Side-chain swaps in an antibody Fv against a bacterial DUF2007 domain-containing protein

Target sequence: MSTQRYLFLMKGTLVLAQPLAAPETGELLASLLQQGFVVGPLQVWAGSAEQALACYERAAQQQAFADALQGAEPELAGVSA

Starting Fv, numbered sequentially along each chain: VH: EVQLQQSGAELVKPGASVKLSCTASGFTFTSYRMHWVKQRPEQGLEWIGRIDPKDGDTKYDPKFQGKATITADTSSNSAYLQLSSLTSEDTAVYYCSRDSFTGALDYWGQGTLVTVSA VL: DIQMTQSPSSLSASLGGKVTITCKASQDIFKALAWYQHKPGKGPRLLIHYASTLQPGIPSRFSGSGSGRDYSFSISNLEPEDIATYYCLQIFDGYTFGGGTKLEIK

All structures and effects on binding here are computed estimates, and none were measured.

Variant 1 was heavy-chain Y32M+K54H. Y32 in CDR-H1 grazed target Q61, and K54 in CDR-H2 made no lasting contact. Predicted affinity fell sharply against the starting design, which stayed the reference. No reliable binding pose emerged, a result these marginal contacts did not explain.

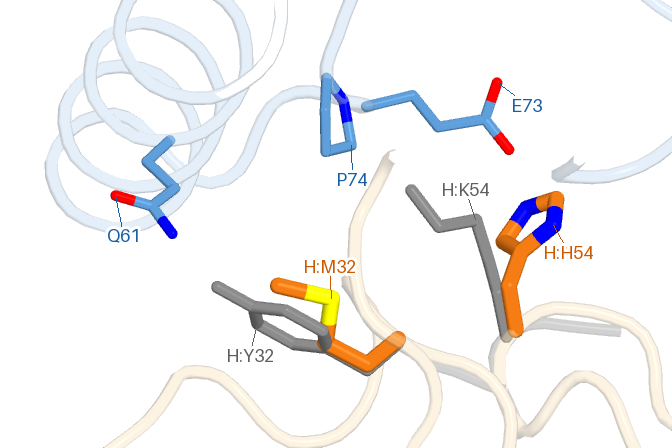
Heavy-chain Y32M+K54H overlaid on the reference pose near target Q61, E73 and P74, with old side chains gray, new ones orange and target residues blue. Here and below, any dashes link polar atoms that lie close in one sampled model; the text follows the consensus of the predictions, so the two can differ.

Variant 2 combined heavy-chain S31E+R33S with light-chain D93R+Y95L. S31 brushed target A64, R33 packed against target T13, D93 formed a salt bridge with target K11, and Y95 grazed T13. This was a far poorer predicted binder, with no dependable pose. An arginine facing K11 may have turned attraction into repulsion, though any of the swaps could have contributed.

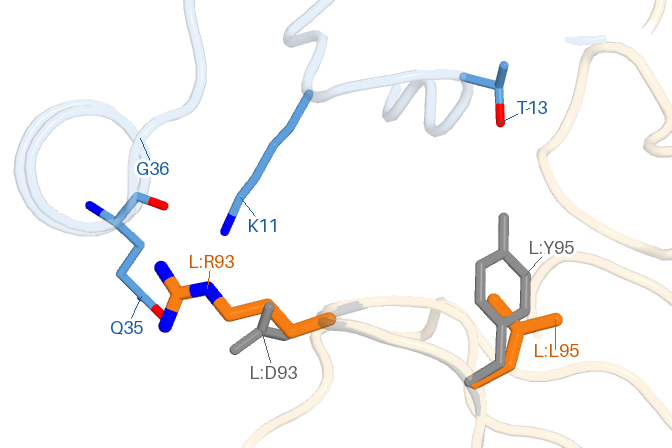
Light-chain D93R+Y95L overlaid on the reference pose near target K11, T13 and Q35.

Variant 3 paired heavy-chain D99S with light-chain D93R. D99 in CDR-H3 hydrogen-bonded to and packed against target T13, while D93 paired with target K11. The swaps were predicted to destabilize the complex severely, leaving its geometry uncertain. Like charges at K11 were again a suspect, but the shorter serine may also have lost touch with T13.

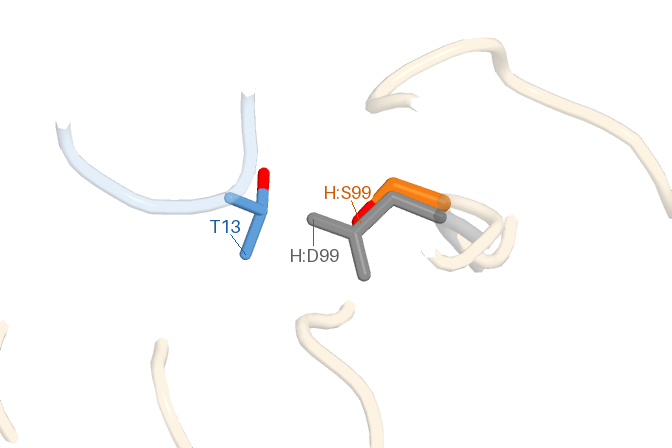
Heavy-chain D99S overlaid on the reference pose beside target T13.

Variant 4 was heavy-chain F101S with light-chain F92I. F101 lay along a target helix at E57, A60, Q61 and A64, with a backbone hydrogen bond to E57. F92 in CDR-L3 covered target L32, Q35 and F37. The pair was computed to be highly unfavorable, and the Fv could not be placed reliably. Shrinking both aromatics probably removed too much nonpolar surface.

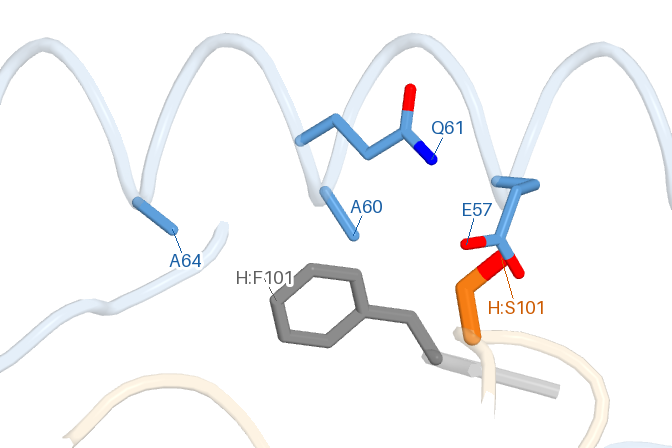
Heavy-chain F101S overlaid on the reference pose along target E57, A60, Q61 and A64.

Variant 5 joined heavy-chain D99T to light-chain Y50L. D99 hydrogen-bonded to target T13, and Y50 in CDR-L2 rested on target A49, E50 and L53. The combination was expected to reduce affinity greatly and gave no trustworthy pose. Leucine lacks tyrosine's reach and polar tip, which may have mattered, but D99T could not be ruled out.

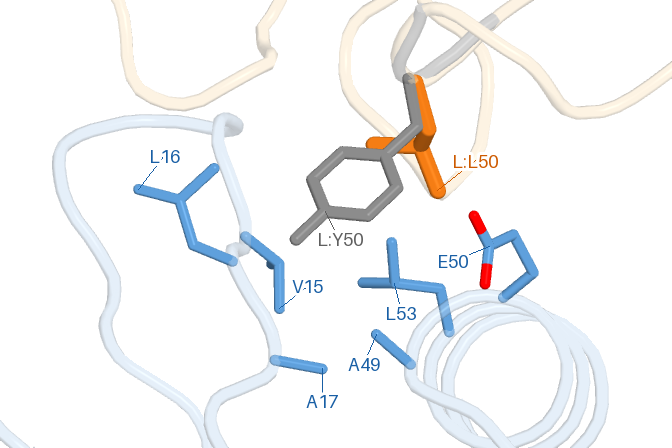
Light-chain Y50L overlaid on the reference pose near target L16, A17, E50 and L53.

Variant 6 was light-chain S52I+F92V. S52 hydrogen-bonded to target E50, and F92 sat against target L32, Q35 and F37. Predicted affinity dropped steeply, with no well-defined complex. Isoleucine could not supply the serine's hydrogen bond, and valine was probably too small for the patch that phenylalanine had covered.

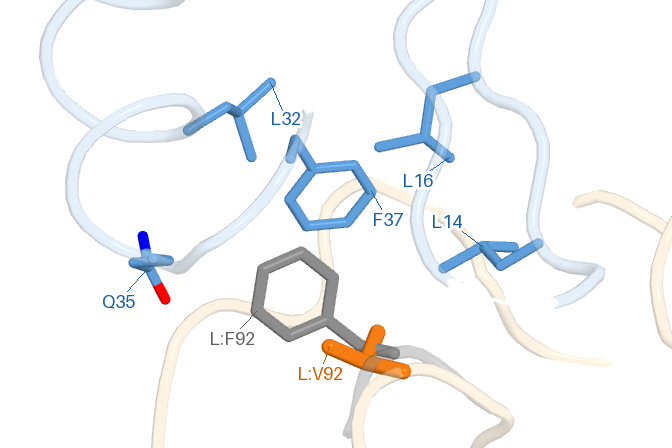
Light-chain F92V overlaid on the reference pose near target L32, Q35 and F37.

Variant 7 combined heavy-chain T102I with light-chain T53I. T102 in CDR-H3 packed against target V15 and E57 and hydrogen-bonded to E57, while T53 in CDR-L2 only skimmed target E50. This was a far better predicted binder and became the reference. I102 packed against V15, Y56 and E57 and formed a backbone-to-backbone hydrogen bond with V15, and I53 settled on E50. Light-chain F92 gained a backbone hydrogen bond to target K11, while heavy-chain F101 let go of E57 and light-chain Y50 of E50. Isoleucine probably suited the largely nonpolar space between the target's strand and helix, letting CDR-H3 pair with the strand, although neither swap was tried alone.

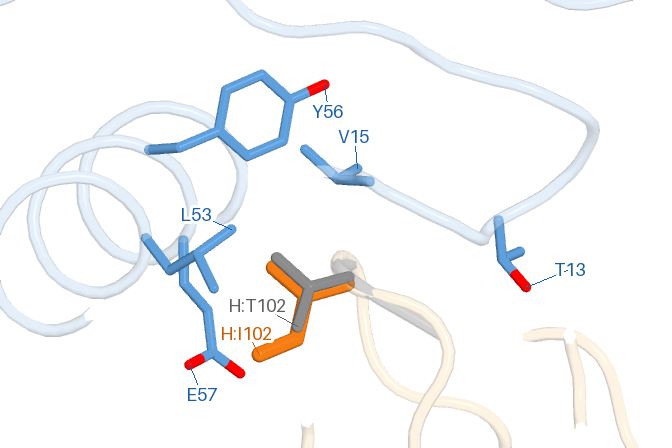
Heavy-chain T102I among target T13, V15, L53, Y56 and E57.

Variant 8 was heavy-chain R33E with light-chain F30Y. R33 leaned on target T13, and F30 in CDR-L1 lay against target L28 and L32. The swaps were computed to be strongly unfavorable, and no convincing pose was found. A new negative charge near T13 or a hydroxyl among the leucines could have been responsible.

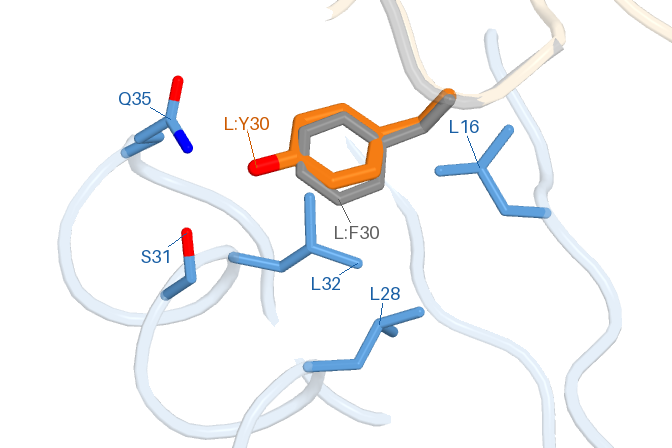
Light-chain F30Y overlaid on the reference pose near target L16, L28 and L32.

Variant 9 combined heavy-chain F101Y+I102L+G103H with light-chain I53Y. F101 covered target A60, Q61 and A64, I102 and G103 bonded to the backbone of target V15 and T13 respectively, and I53 touched target E50. Predicted affinity fell a long way, and the binding mode became uncertain. A histidine where glycine had pressed close to the target backbone was a plausible obstacle, though it was not isolated.

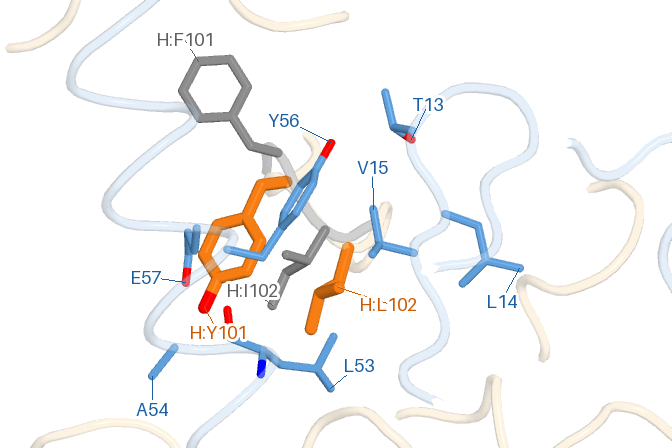
Heavy-chain F101Y+I102L overlaid on the reference pose near target V15, L53, Y56 and E57.

Variant 10 was heavy-chain D99T+F101R with light-chain Y50M+I91Y. D99 hydrogen-bonded to target T13, and F101 lay on the helix around target A60. Y50 now packed against target L16 and L53 and hydrogen-bonded to the A17 backbone, and I91 touched target L14. The result was a much poorer predicted binder without a credible pose. Charge on the alanine-rich helix face, loss of the tyrosine hydroxyl and crowding at L14 were all possible causes.

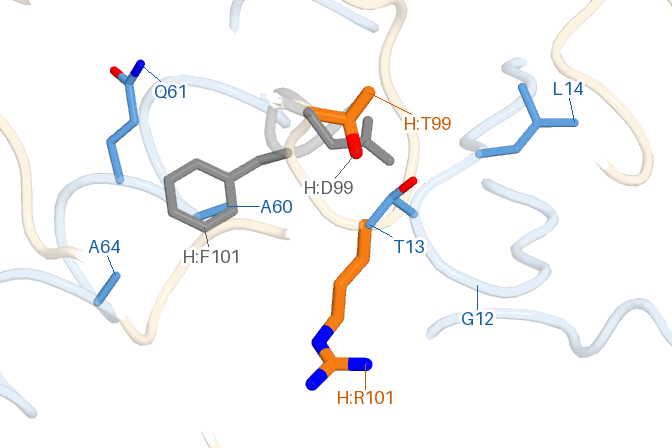
Heavy-chain D99T+F101R overlaid on the reference pose near target T13, A60, Q61 and A64.

Variant 11 was heavy-chain T28I+S31A+D99V+A104V. T28 and S31 in CDR-H1 made glancing contact with target A68 and A64 respectively, D99 hydrogen-bonded to target T13, and A104 had no stable contact. The set was expected to enhance affinity and became the reference. I28 packed against target F65 and A68, A31 still only brushed A64, and V104 stayed off the target. V99 kept the packing on T13 without the hydrogen bond, and light-chain F92 lost its bond to target K11. Extra nonpolar contact from I28 was a plausible source of the gain, and the aspartate's hydrogen bond appeared dispensable in this setting.

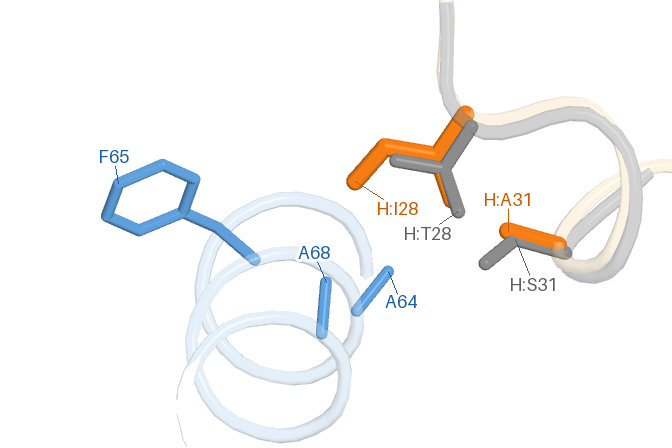
Heavy-chain T28I+S31A beside target A64, F65 and A68.

Variant 12 joined heavy-chain V99D+F101I+G103S to light-chain I53M. V99 packed against target T13, F101 against target A60 and Q61, and I53 against target E50, while G103 bonded to the T13 backbone. These swaps were predicted to destabilize the complex greatly. D99 hardly reached T13, I101 kept the helix contacts, and M53 added target L53. S103 hydrogen-bonded to T13 and touched L14, but the backbone pairing of both 102 and 103 with the target was gone. Even a small side chain at 103 may have pushed the loop off the strand.

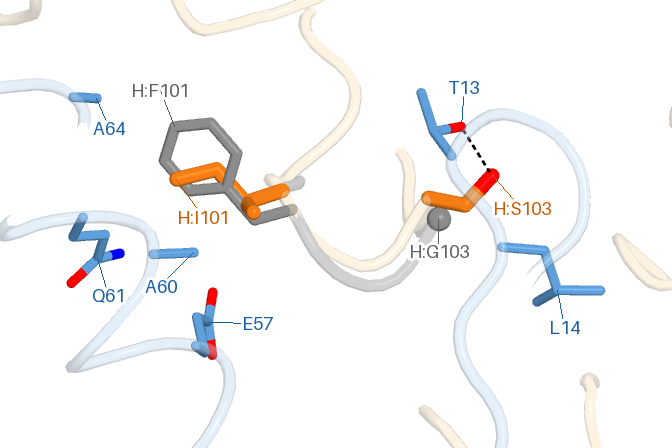
Heavy-chain F101I+G103S near target T13, L14, A60 and Q61.

Variant 13 was heavy-chain F101M with light-chain Y50R. F101 rested on target A60 and Q61, and Y50 on target L16 and L53. Predicted affinity was essentially unchanged, so the reference stood. M101 kept only A60, R50 packed against L53 and hydrogen-bonded to the target V15 backbone, and heavy-chain I102 picked up L53. Arginine, long and polar-tipped like tyrosine, may have filled a role that leucine and methionine could not.

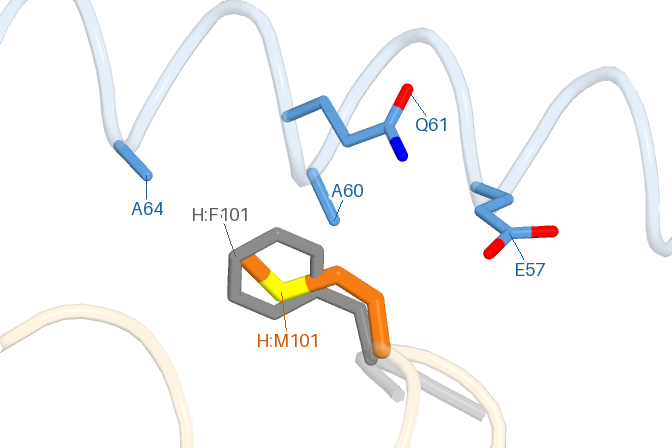
Heavy-chain F101M beside target E57, A60, Q61 and A64.

Variant 14 combined heavy-chain I28P+S100T+F101L with light-chain I53T. I28 packed against target F65 and A68, S100 skimmed target T13 and E57, F101 lay on target A60 and Q61, and I53 on target E50. This was a poorer predicted binder. The new heavy-chain residues kept their predecessors' contacts, but T53 only grazed E50 and light-chain Y50 lost target L16. Looser CDR-L2 packing may have outweighed the relief of heavy-chain D106 no longer sitting near the like-charged E57.

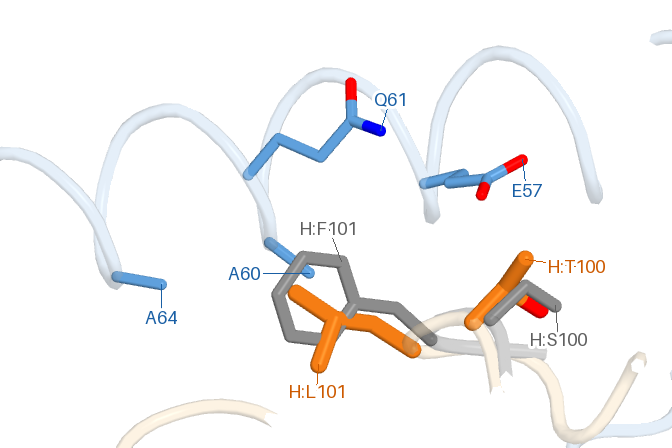
Heavy-chain S100T+F101L beside target E57, A60, Q61 and A64.

Variant 15 was heavy-chain Y32H+R33Q. Y32 brushed target Q61, and R33 packed against target T13. The pair was computed to be favorable and became the reference. H32 made no consistent contact, and Q33 kept the packing on T13. Elsewhere in the heavy chain, I28 added target A64, I102 added target L53, and D106 no longer lay close to target E57. The benefit may have been indirect, through better seating of the neighboring loops.

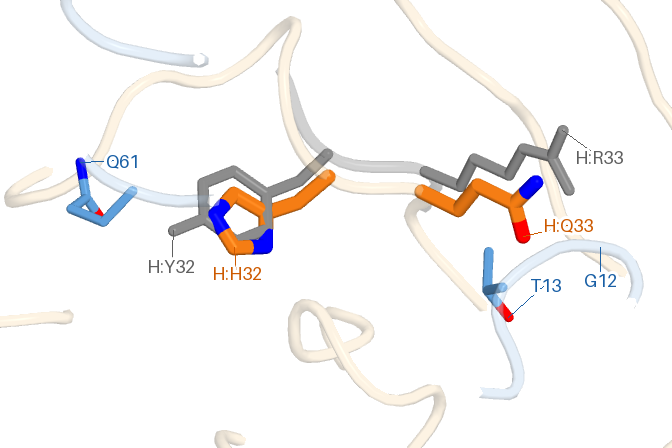
Heavy-chain Y32H+R33Q near target G12, T13 and Q61.

Variant 16 was light-chain F30V+I91P. F30 covered target L28 and L32, and I91 packed against target L14. The swaps were computed to be roughly neutral and were not kept. V30 touched target L16 and L28, while P91 only skimmed L14. Light-chain F92 took up packing on L14 and a backbone hydrogen bond to target K11, and light-chain Q27 bonded to target Q35, which probably offset the losses.

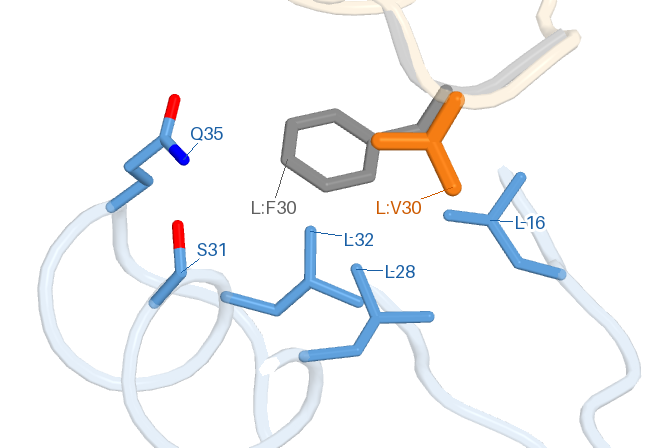
Light-chain F30V near target L16, L28 and L32.

Variant 17 paired heavy-chain F101Y with light-chain F30I. F101 lay on target A60, Q61 and A64, and F30 on target L28 and L32. Predicted affinity held about level, and the reference stayed. Y101 kept the helix contacts and added target E57, while I30 shifted to target L16. Light-chain Y50 lost L16, and light-chain D93 regained its salt bridge with target K11. Both sites seemed to tolerate similar side chains, suggesting that F101Y alone did not account for variant 9.

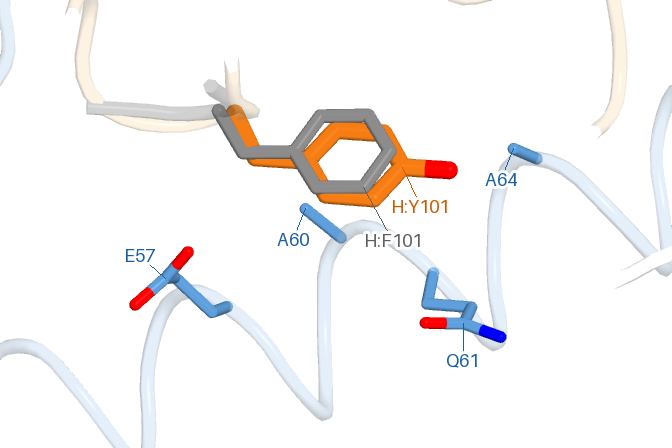
Heavy-chain F101Y along target E57, A60, Q61 and A64.

Variant 18 combined heavy-chain I28T+G103N with light-chain I53F+Y95R. I28 packed against target A64, F65 and A68, G103 bonded to the target T13 backbone, I53 touched target E50, and Y95 grazed T13. The set was expected to reduce affinity drastically and yielded no reliable pose. Replacing G103 was again a likely cause, perhaps compounded by lost packing at 28.

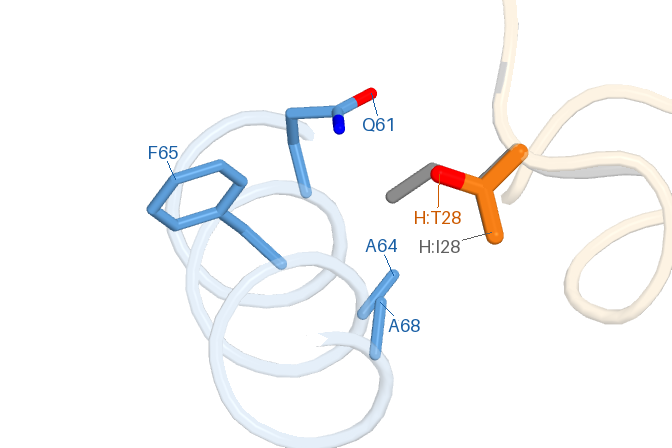
Heavy-chain I28T overlaid on the reference pose near target A64, F65 and A68.

The best design was variant 15, a far better predicted binder than the start, with a confidently modelled interface. It carried heavy-chain T28I+S31A+Y32H+R33Q+D99V+T102I+A104V and light-chain T53I.

Final sequence: VH: EVQLQQSGAELVKPGASVKLSCTASGFIFTAHQMHWVKQRPEQGLEWIGRIDPKDGDTKYDPKFQGKATITADTSSNSAYLQLSSLTSEDTAVYYCSRVSFIGVLDYWGQGTLVTVSA VL: DIQMTQSPSSLSASLGGKVTITCKASQDIFKALAWYQHKPGKGPRLLIHYASILQPGIPSRFSGSGSGRDYSFSISNLEPEDIATYYCLQIFDGYTFGGGTKLEIK

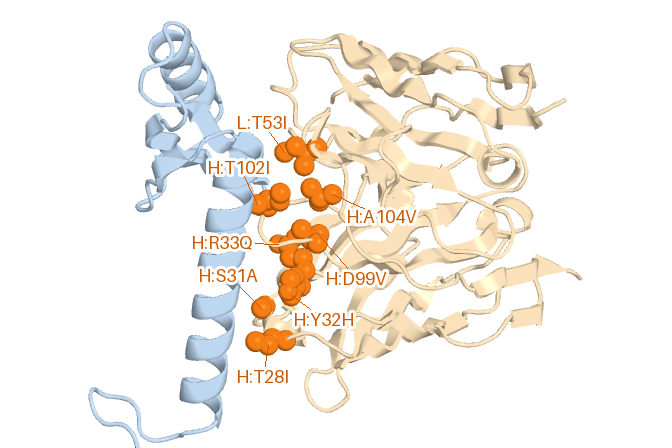
The whole final complex, with the target pale blue, the binder pale orange and side chains that differ from the start as orange spheres.

Against this target, the predictions favored a CDR-H3 that paired its backbone with T13 and V15, using isoleucine at heavy-chain 102 to pack between strand and helix and glycine at 103. Around it, they favored heavy-chain isoleucine at 28 on target A64, F65 and A68, an aromatic or methionine at 101 near A60, and uncharged valine at 99 and glutamine at 33 against T13.

On the light chain, they favored phenylalanine at 92 on target L32, Q35 and F37, a long polar-tipped residue at 50 over L53, and isoleucine at 53 on E50. Nonpolar residues at 30 and 91 suited the target's leucines, with some freedom in size.

The predictions argued against any side chain at heavy-chain 103, a smaller one at light-chain 92, and arginine at light-chain 93 facing target K11. Because swaps always came in groups, each of these preferences remained an inference.